The surface covered by the nanobody (VHH) on its target, an Smr domain-containing protein from Clostridia, comprised a strand near the N terminus, one face of a helix and the adjoining loops. No binding measurements were used here; every structure and outcome was predicted by computation.

Target sequence: MNAGIWELDLHGKNVLQAKQEVDAALKKADSSVYRLRIIHGFHGGTGIRSMLQEEYSYGREPKVKRIQGGVNPGITELVLRDY

Starting nanobody: QVQLVESGGGSVQAGGSLRLSCAASGNVSTVFAYGWFRQAPGKEREGVAALIKSDGATYYADSVKGRFTVSLDNAKNTVYLQMNSLKPEDTALYYCAALLLSLRLGPLRPQVYDYWGQGTQVTVSA

This is the structural model for those sequences.
Amino acid sequence: MNAGIWELDLHGKNVLQAKQEVDAALKKADSSVYRLRIIHGFHGGTGIRSMLQEEYSYGREPKVKRIQGGVNPGITELVLRDY
Amino acid sequence: QVQLVESGGGSVQAGGSLRLSCAASGNVSTVFAYGWFRQAPGKEREGVAALIKSDGATYYADSVKGRFTVSLDNAKNTVYLQMNSLKPEDTALYYCAALLLSLRLGPLRPQVYDYWGQGTQVTVSA
């Protein structure tokens, strides 16, 4: 496993649950964690993806340097460190 | 809140086996994964094994692969650690822990776990 990447499986969670888990993960992440990968899906809707864009873009969360898409539309990555 | 109670520790000669149990109670429906951790005197707590509740996926530290097996009895909310081919280096206080985050990468990291048992001692003599 890549020690610098944490992967949250939020597929099937509602938007409130997803936000709570992402915030809890950000609180627990230390300097060794450079990326938080969120698995959220896209066939059942885009609510989690939209929430991630709204809540963690534009410096709204200081630990998140930027947000980017993953290998498919059901994955979003929060970049915590650029090293 | 989740309560965890370990049992099954004891003394055994090298090459022996022990089975640890961890009875989980309380709000167990919120648990994503259970983990086993250990701490020897003068060392940091380290991850031993973890099991994801929803699909049974398991993770092991390299030092115990092939010797230890983690399992879950969902009906009893009891997590087991079967320890075979025990070595003196396995001597430690063993902890059960519960992870609430849906974290599939990193489940052997003690920092992410929310609830911890009091520990059960395992001593392996030469």

Residues were numbered sequentially along each chain, without an antibody numbering scheme. At the outset, the binder engaged the target through CDR3. Its L101 lay against the target helix, while S102 and R104 made backbone hydrogen bonds with the target strand at D9 and E7, and L103 and L105 packed alongside. Binder R109, Q111 and V112 gathered around target W6, and binder D114 formed a salt bridge with target K28.

Each design was made from the current lead, initially the starting nanobody, and compared with it. Substitutions were in the binder's CDR3 unless noted, and were carried forward only when a design became the lead.

The first design, S102P, ranked worse than the starting nanobody. Serine had hydrogen-bonded to target K13 and E21, with a further bond from its backbone to E21. Proline kept the backbone bond to target D9 and packed against L8, D9 and E21, but it has neither a hydroxyl nor a backbone NH, which probably explained the loss.

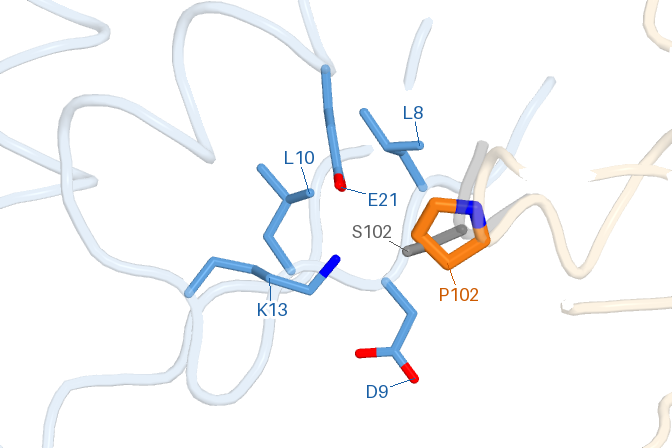
S102P near target L8, D9, K13 and E21, with the old side chain in gray, the new one in orange and target residues in blue. In every panel, a dashed line is a polar contact in that particular model; some don't hold up in repeat predictions, and the text doesn't count them.

L100Y, L103Y and Q111N together gave a far poorer predicted binder, for which no reliable pose emerged. L100 had only grazed target E21, whereas L103 had packed on target W6 and L8, and Q111 had touched W6 and hydrogen-bonded to the K28 backbone. The tyrosines may have crowded the interface, but their effects were not separated.

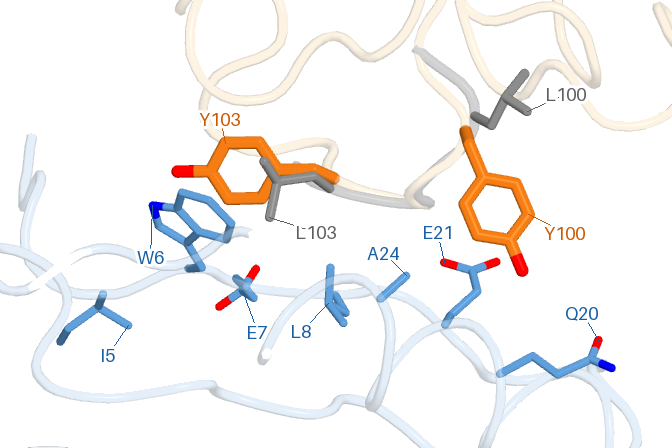
L103Y and L100Y with target W6, L8 and E21.

With R109H, the design ranked better and became the current lead. Arginine had packed on target W6 and hydrogen-bonded to the backbone of target A3; the shorter histidine only brushed W6. These reduced contacts did not explain the gain.

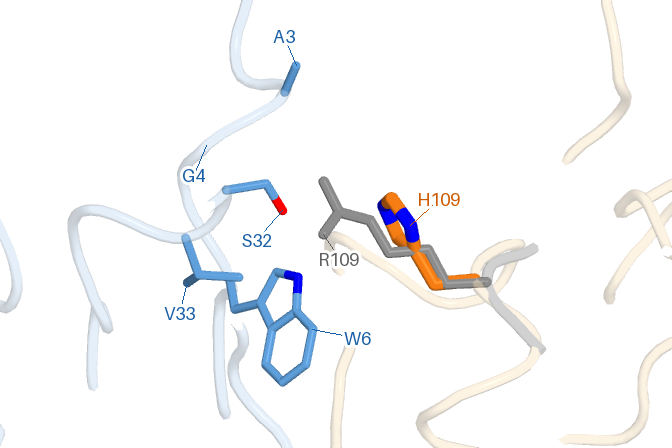
R109H beside target A3, W6, S32 and V33.

Q111N, introduced alone into this lead, ranked worse. Glutamine had rested against target W6, while asparagine, one methylene shorter, made only glancing contact with target K28 and D30. In this background, it apparently gave up packing without gaining a firm replacement.

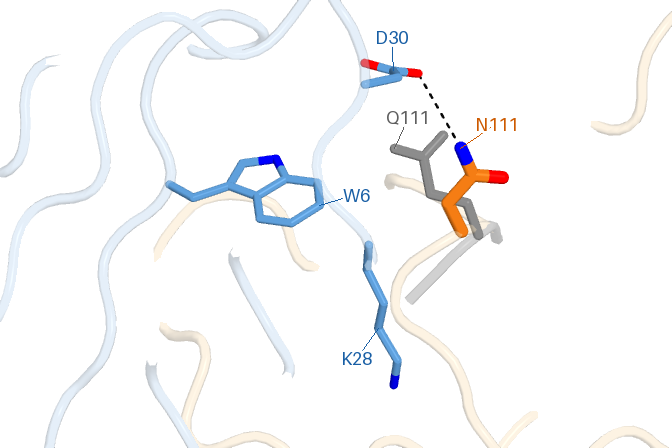
Q111N among target W6, K28 and D30.

The combination of S102L, L103R and R104N was a much poorer predicted binder and could not be placed with confidence. It removed the hydroxyl that bonded to target K13 and E21, put a charge where leucine had met target W6 and L8, and removed the arginine paired with target D9. Any of these could have destabilized the contact with the strand.

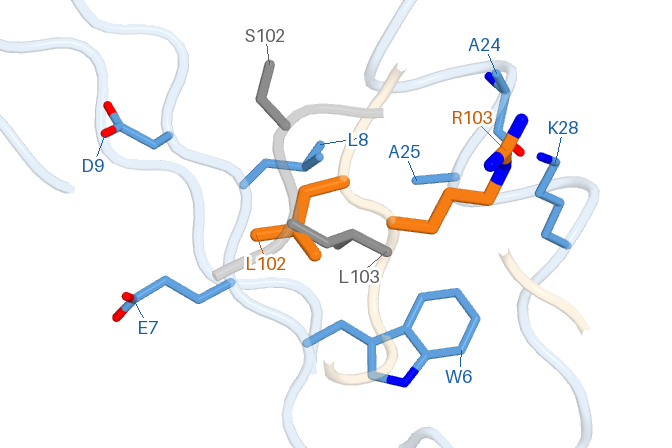
S102L and L103R laid onto the earlier design's pose, with target W6, L8 and D9.

A design carrying L105G, P107V and Q111S ranked worse. Glycine made a backbone hydrogen bond with target E7 but lost leucine's packing on I5 and E7. Serine scarcely reached target W6, where glutamine had packed, and position 107 had no stable contact before or after. The smaller side chains may have left the strand less well covered.

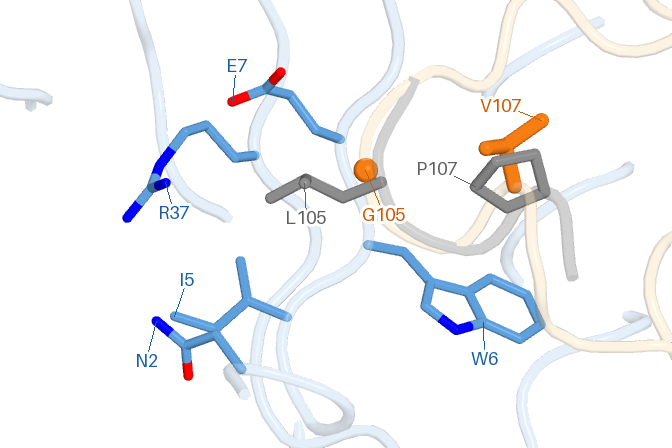
L105G and P107V with target I5, W6 and E7.

S102D, L103M, R104S and G106N made a far poorer predicted binder, with a shifted pose. D102 formed a salt bridge with target K13, but S104 took over the bonds to target D9, K13 and E21 formerly made by S102. M103 lay on target A24, A25 and K28, L101 lost its packing on E21, A24 and A25, and N106 met target M1. The loop thus appeared to have slipped by two residues, into a register that its new contacts did not make favorable.

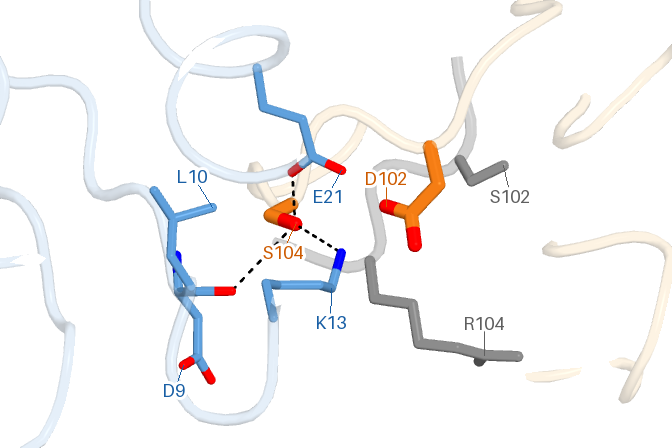
R104S and S102D near target D9, K13 and E21, with the old binder laid onto the new pose.

Combining L103N, L105W and Q111R left the design ranked far worse, without a dependable pose. The original residues had all packed on the target strand, between I5 and L8. A polar amide at 103 might have suited that greasy contact poorly, although the added bulk or charge elsewhere could also have mattered.

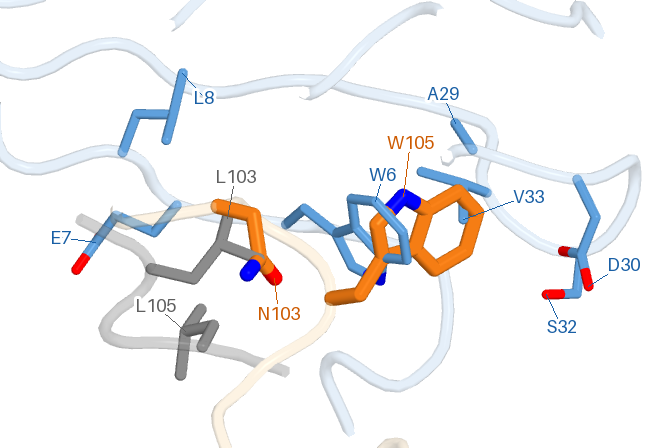
L105W and L103N laid onto the earlier design's pose, with target W6, E7 and L8.

The design with L103V, R104Y and L105V also ranked far worse, and its placement was uncertain. Valine is hydrophobic but shorter than leucine, so it may not have reached as well across target I5 to L8. Tyrosine, meanwhile, could not reproduce arginine's salt bridge with target D9.

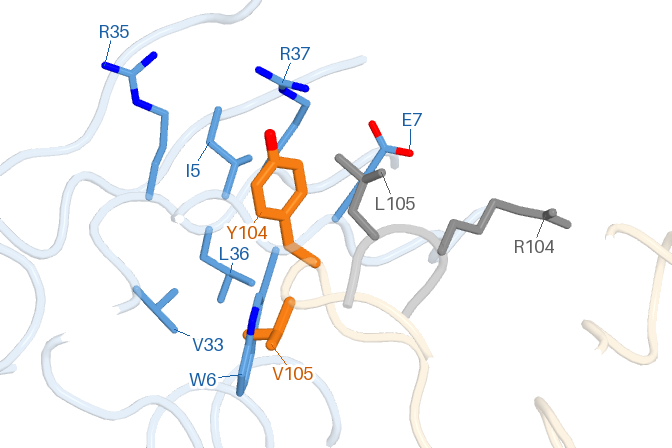
L105V and R104Y laid onto the earlier design's pose, with target I5, W6 and E7.

L101M, S102R and R104N yielded a much poorer predicted binder with no well-defined pose. L101 had covered target E21, A24, A25 and K28, and the other two residues had bonded to the strand. Arginine at 102 would have brought bulk and positive charge close to target K13, one possible cause among several.

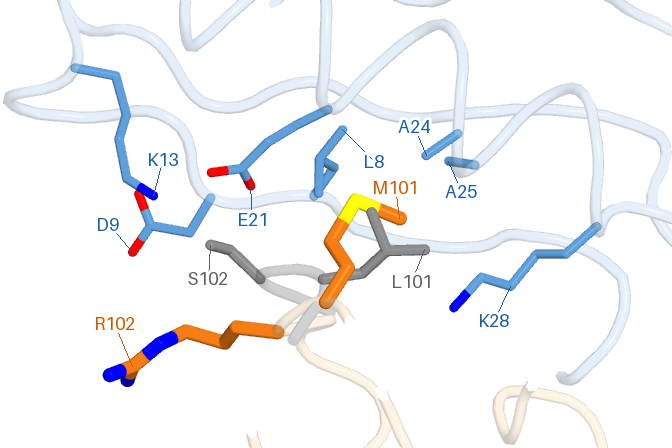
L101M and S102R with target D9, K13, E21 and K28.

For P107L, the ranking was essentially unchanged, and the current lead was retained. Neither proline nor leucine held a steady contact with the target, consistent with a tolerant position. Binder L101 lost its packing on target A24 at no evident cost.

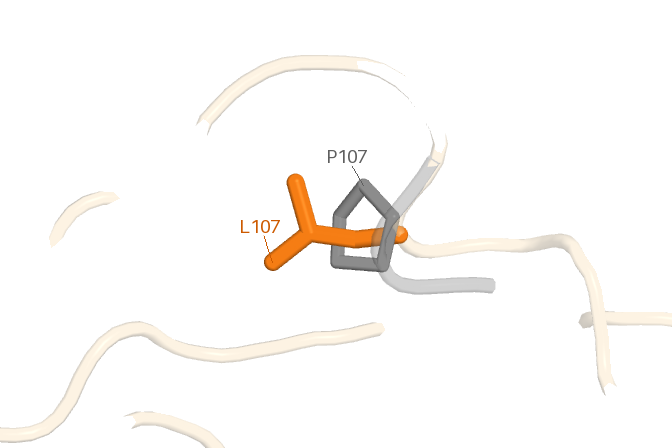
P107L, with no target residue close enough to be drawn.

Together, L103M, R104F, L105Y and V112W ranked far worse and gave no trustworthy pose. Three aromatic rings replaced residues that had fitted against target I5, W6, E7 and D9, including the valine packed on W6. More hydrophobic bulk was apparently not enough here, and it may have obstructed backbone pairing.

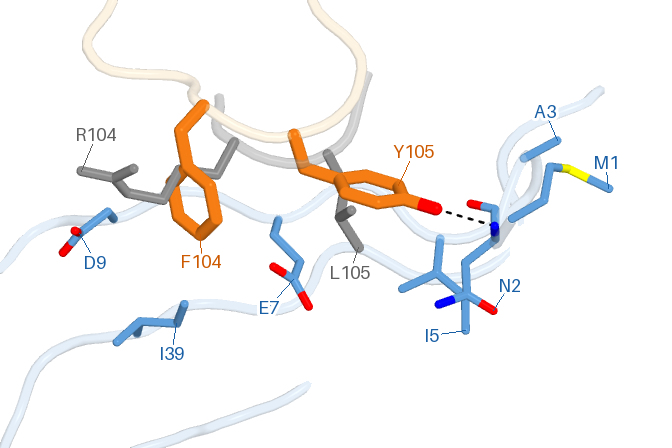
L105Y and R104F with target I5, E7 and D9.

F32N in CDR1 and A57I in CDR2, combined with P107L and Q111N, produced a better predicted binder, which became the current lead. Of these positions, only 111 contacted the target consistently, exchanging packing on W6 for a hydrogen bond to the K28 backbone. Binder H109 gained hydrogen bonds to target D30 and S32, and L105 reached target N2, while R104 lost its salt bridge and L101 its contact with target A24. Since Q111N alone had ranked worse and P107L alone had been neutral, the gain seemed to depend on the combination, perhaps through a change in how CDR3 sat.

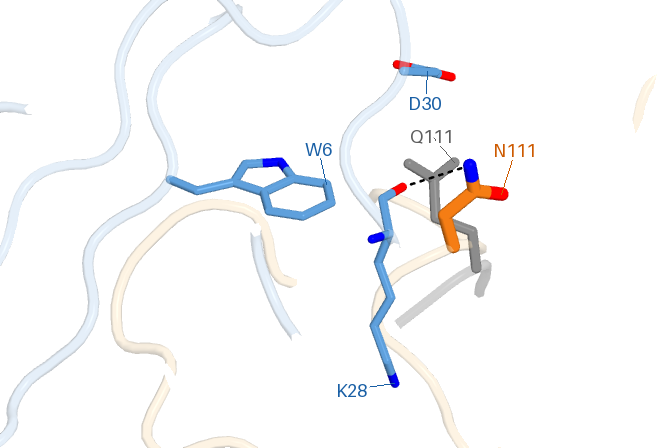
Q111N with target W6, K28 and D30.

Adding L103F, G106S and N111D made the design rank far worse. Phenylalanine still packed on target W6 and L8, serine bonded to the backbone of target I5, and R104 regained its salt bridge. However, D111 lost the bond to target K28 and placed a negative charge near target D30, a plausible source of repulsion. Binder H109 also lost its contacts with W6 and D30, and L105 its backbone bond to target E7.

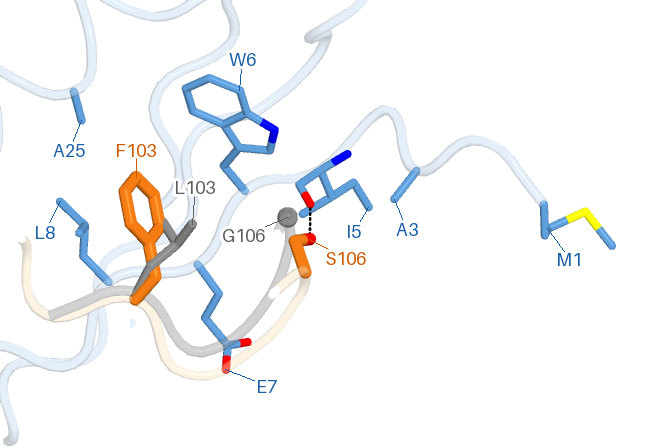
L103F and G106S with target I5, W6 and L8.

L105A, G106M, H109F and Y113L resulted in a far poorer predicted binder whose pose had moved. A105 met target M1 instead of N2 and E7, and positions 106 and 113 lost their faint contacts. F109 packed on target A3 and W6 but could not keep histidine's bonds to D30 and S32. Binder N32 gained bonds to target K13 and E21, yet S102 lost K13, N111 lost K28, and binder D55 approached the like-charged target D9. Several polar anchors seemed to have failed together.

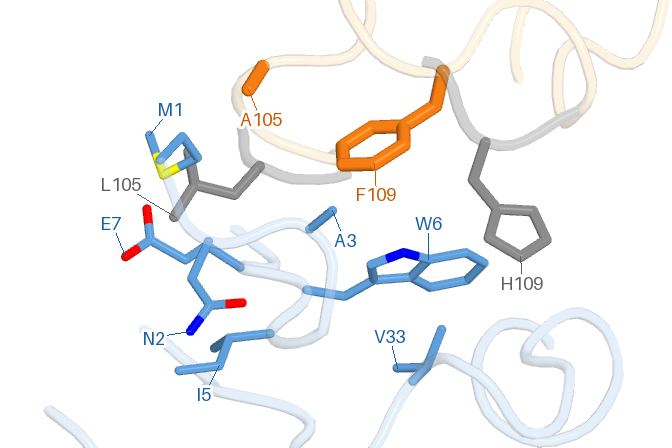
H109F and L105A with target M1, A3, W6 and E7.

With Y59M in CDR2 plus S102R, L105V and H109Y, the design ranked much worse and had no convincing pose. Y59 had made no lasting contact, but the others had hydrogen-bonded to the target: S102 to D9, K13 and E21, L105 to E7, and H109 to D30 and S32. The larger side chains at 102 and 109 may not have fitted these polar sites.

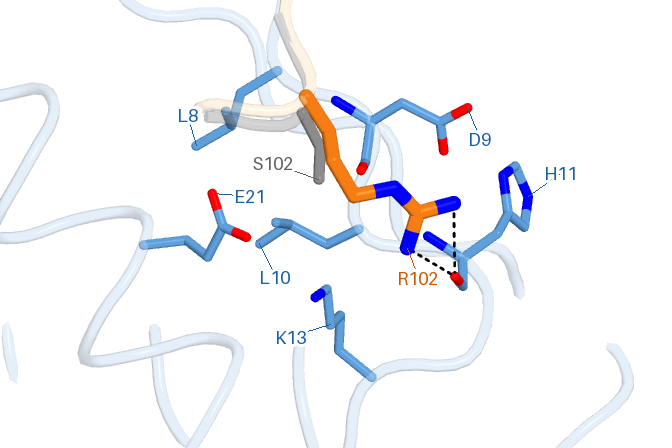
S102R with target D9, K13 and E21.

L101F, L108R and Y113F gave a considerably poorer predicted binder. F101 retained packing on target A25 and K28 but lost E21, R108 just reached target M1, and position 113 still only skimmed K28. Binder H109 lost its bonds to target D30 and S32, suggesting a disturbance that spread beyond the substituted residues.

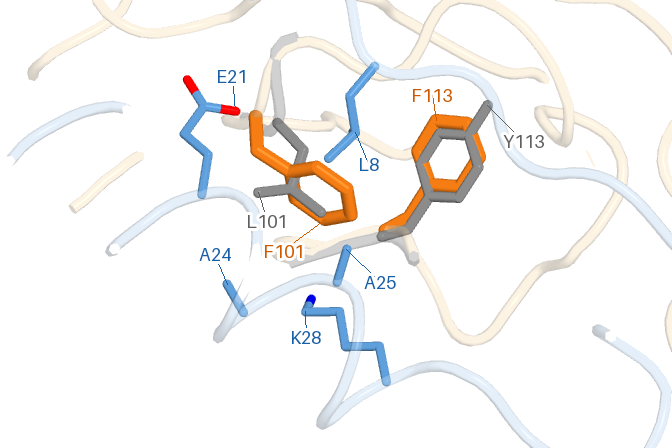
L101F and Y113F with target E21, A25 and K28.

The set R104N, L107W, H109F and V112L ranked far worse. N104 kept the backbone bond to target E7 but no longer packed on D9, L112 preserved valine's contacts, and W107 stayed off the target. F109 lost histidine's hold on target W6, D30 and S32, while binder L105 and N111 each lost a hydrogen bond. Extra packing by L101 on target L8 and A24 evidently did not compensate.

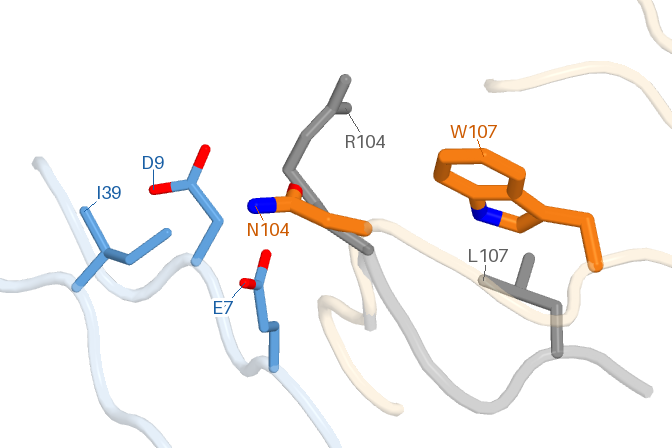
R104N and L107W with target E7, D9 and I39.

V28I in CDR1, K53R in CDR2 and L99N in CDR3 made a better predicted binder and were carried forward. None of these binder positions touched the target steadily, before or after. L101 regained target A24 and N111 packed on target K28, while V112 lost its backbone bond to K28. Any benefit was presumably indirect and could not be assigned to one substitution.

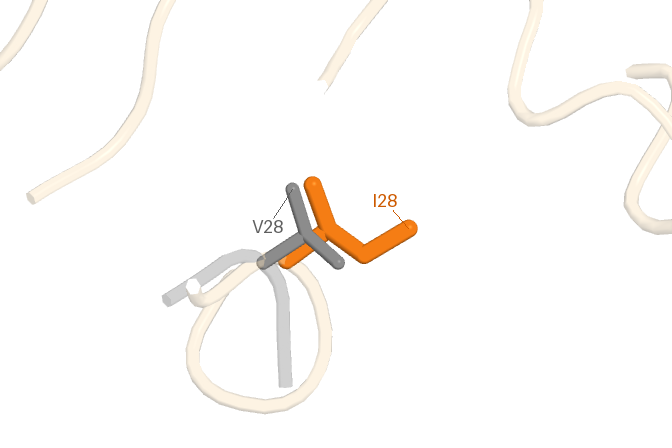
Binder substitution V28I, with no target residue close enough to be drawn.

This design was the best overall. It ranked far better than the starting nanobody, had a confidently predicted interface, and carried V28I, F32N, K53R, A57I, L99N, P107L, R109H and Q111N.

Final nanobody: QVQLVESGGGSVQAGGSLRLSCAASGNISTVNAYGWFRQAPGKEREGVAALIRSDGITYYADSVKGRFTVSLDNAKNTVYLQMNSLKPEDTALYYCAANLLSLRLGLLHPNVYDYWGQGTQVTVSA

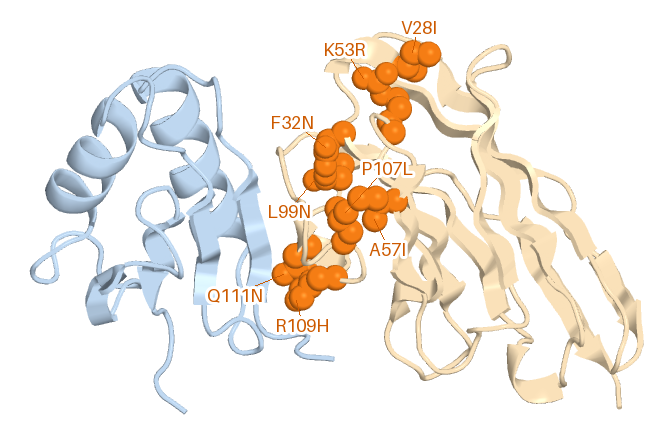
The final complex, with the target in pale blue, the binder in pale orange and side chains that differ from the start as orange spheres.

Against this target, the predictions favored a CDR3 whose residues 102, 104 and 105 paired through their backbones with target D9 and E7. Within that stretch they favored a small hydroxyl at 102 for target K13 and E21, and leucines at 101, 103 and 105 for the helix face, L8 and E7, respectively. Arginine stayed at 104, packing on D9, although its salt bridge was dispensable. Further along the binder, the preferred arrangement had histidine at 109 bridging target W6, D30 and S32, valine at 112 on W6, and a neutral amide at 111 bonding to the K28 backbone, with asparagine favored only in combination. Binder D114, never varied, kept its salt bridge with K28.

The predictions disfavored proline at 102, and every design that altered positions 101 to 105 ranked worse, whether it added bulk, trimmed side chains or changed charge. Phenylalanine or tyrosine at 109 and an acidic residue at 111, near target D30, likewise appeared only in poorer designs. Because most of these substitutions came in groups, the evidence applied more firmly to the arrangement than to any one residue. Overall, the predictions favored preserving the strand-pairing core while varying the far end of CDR3 and positions away from the interface.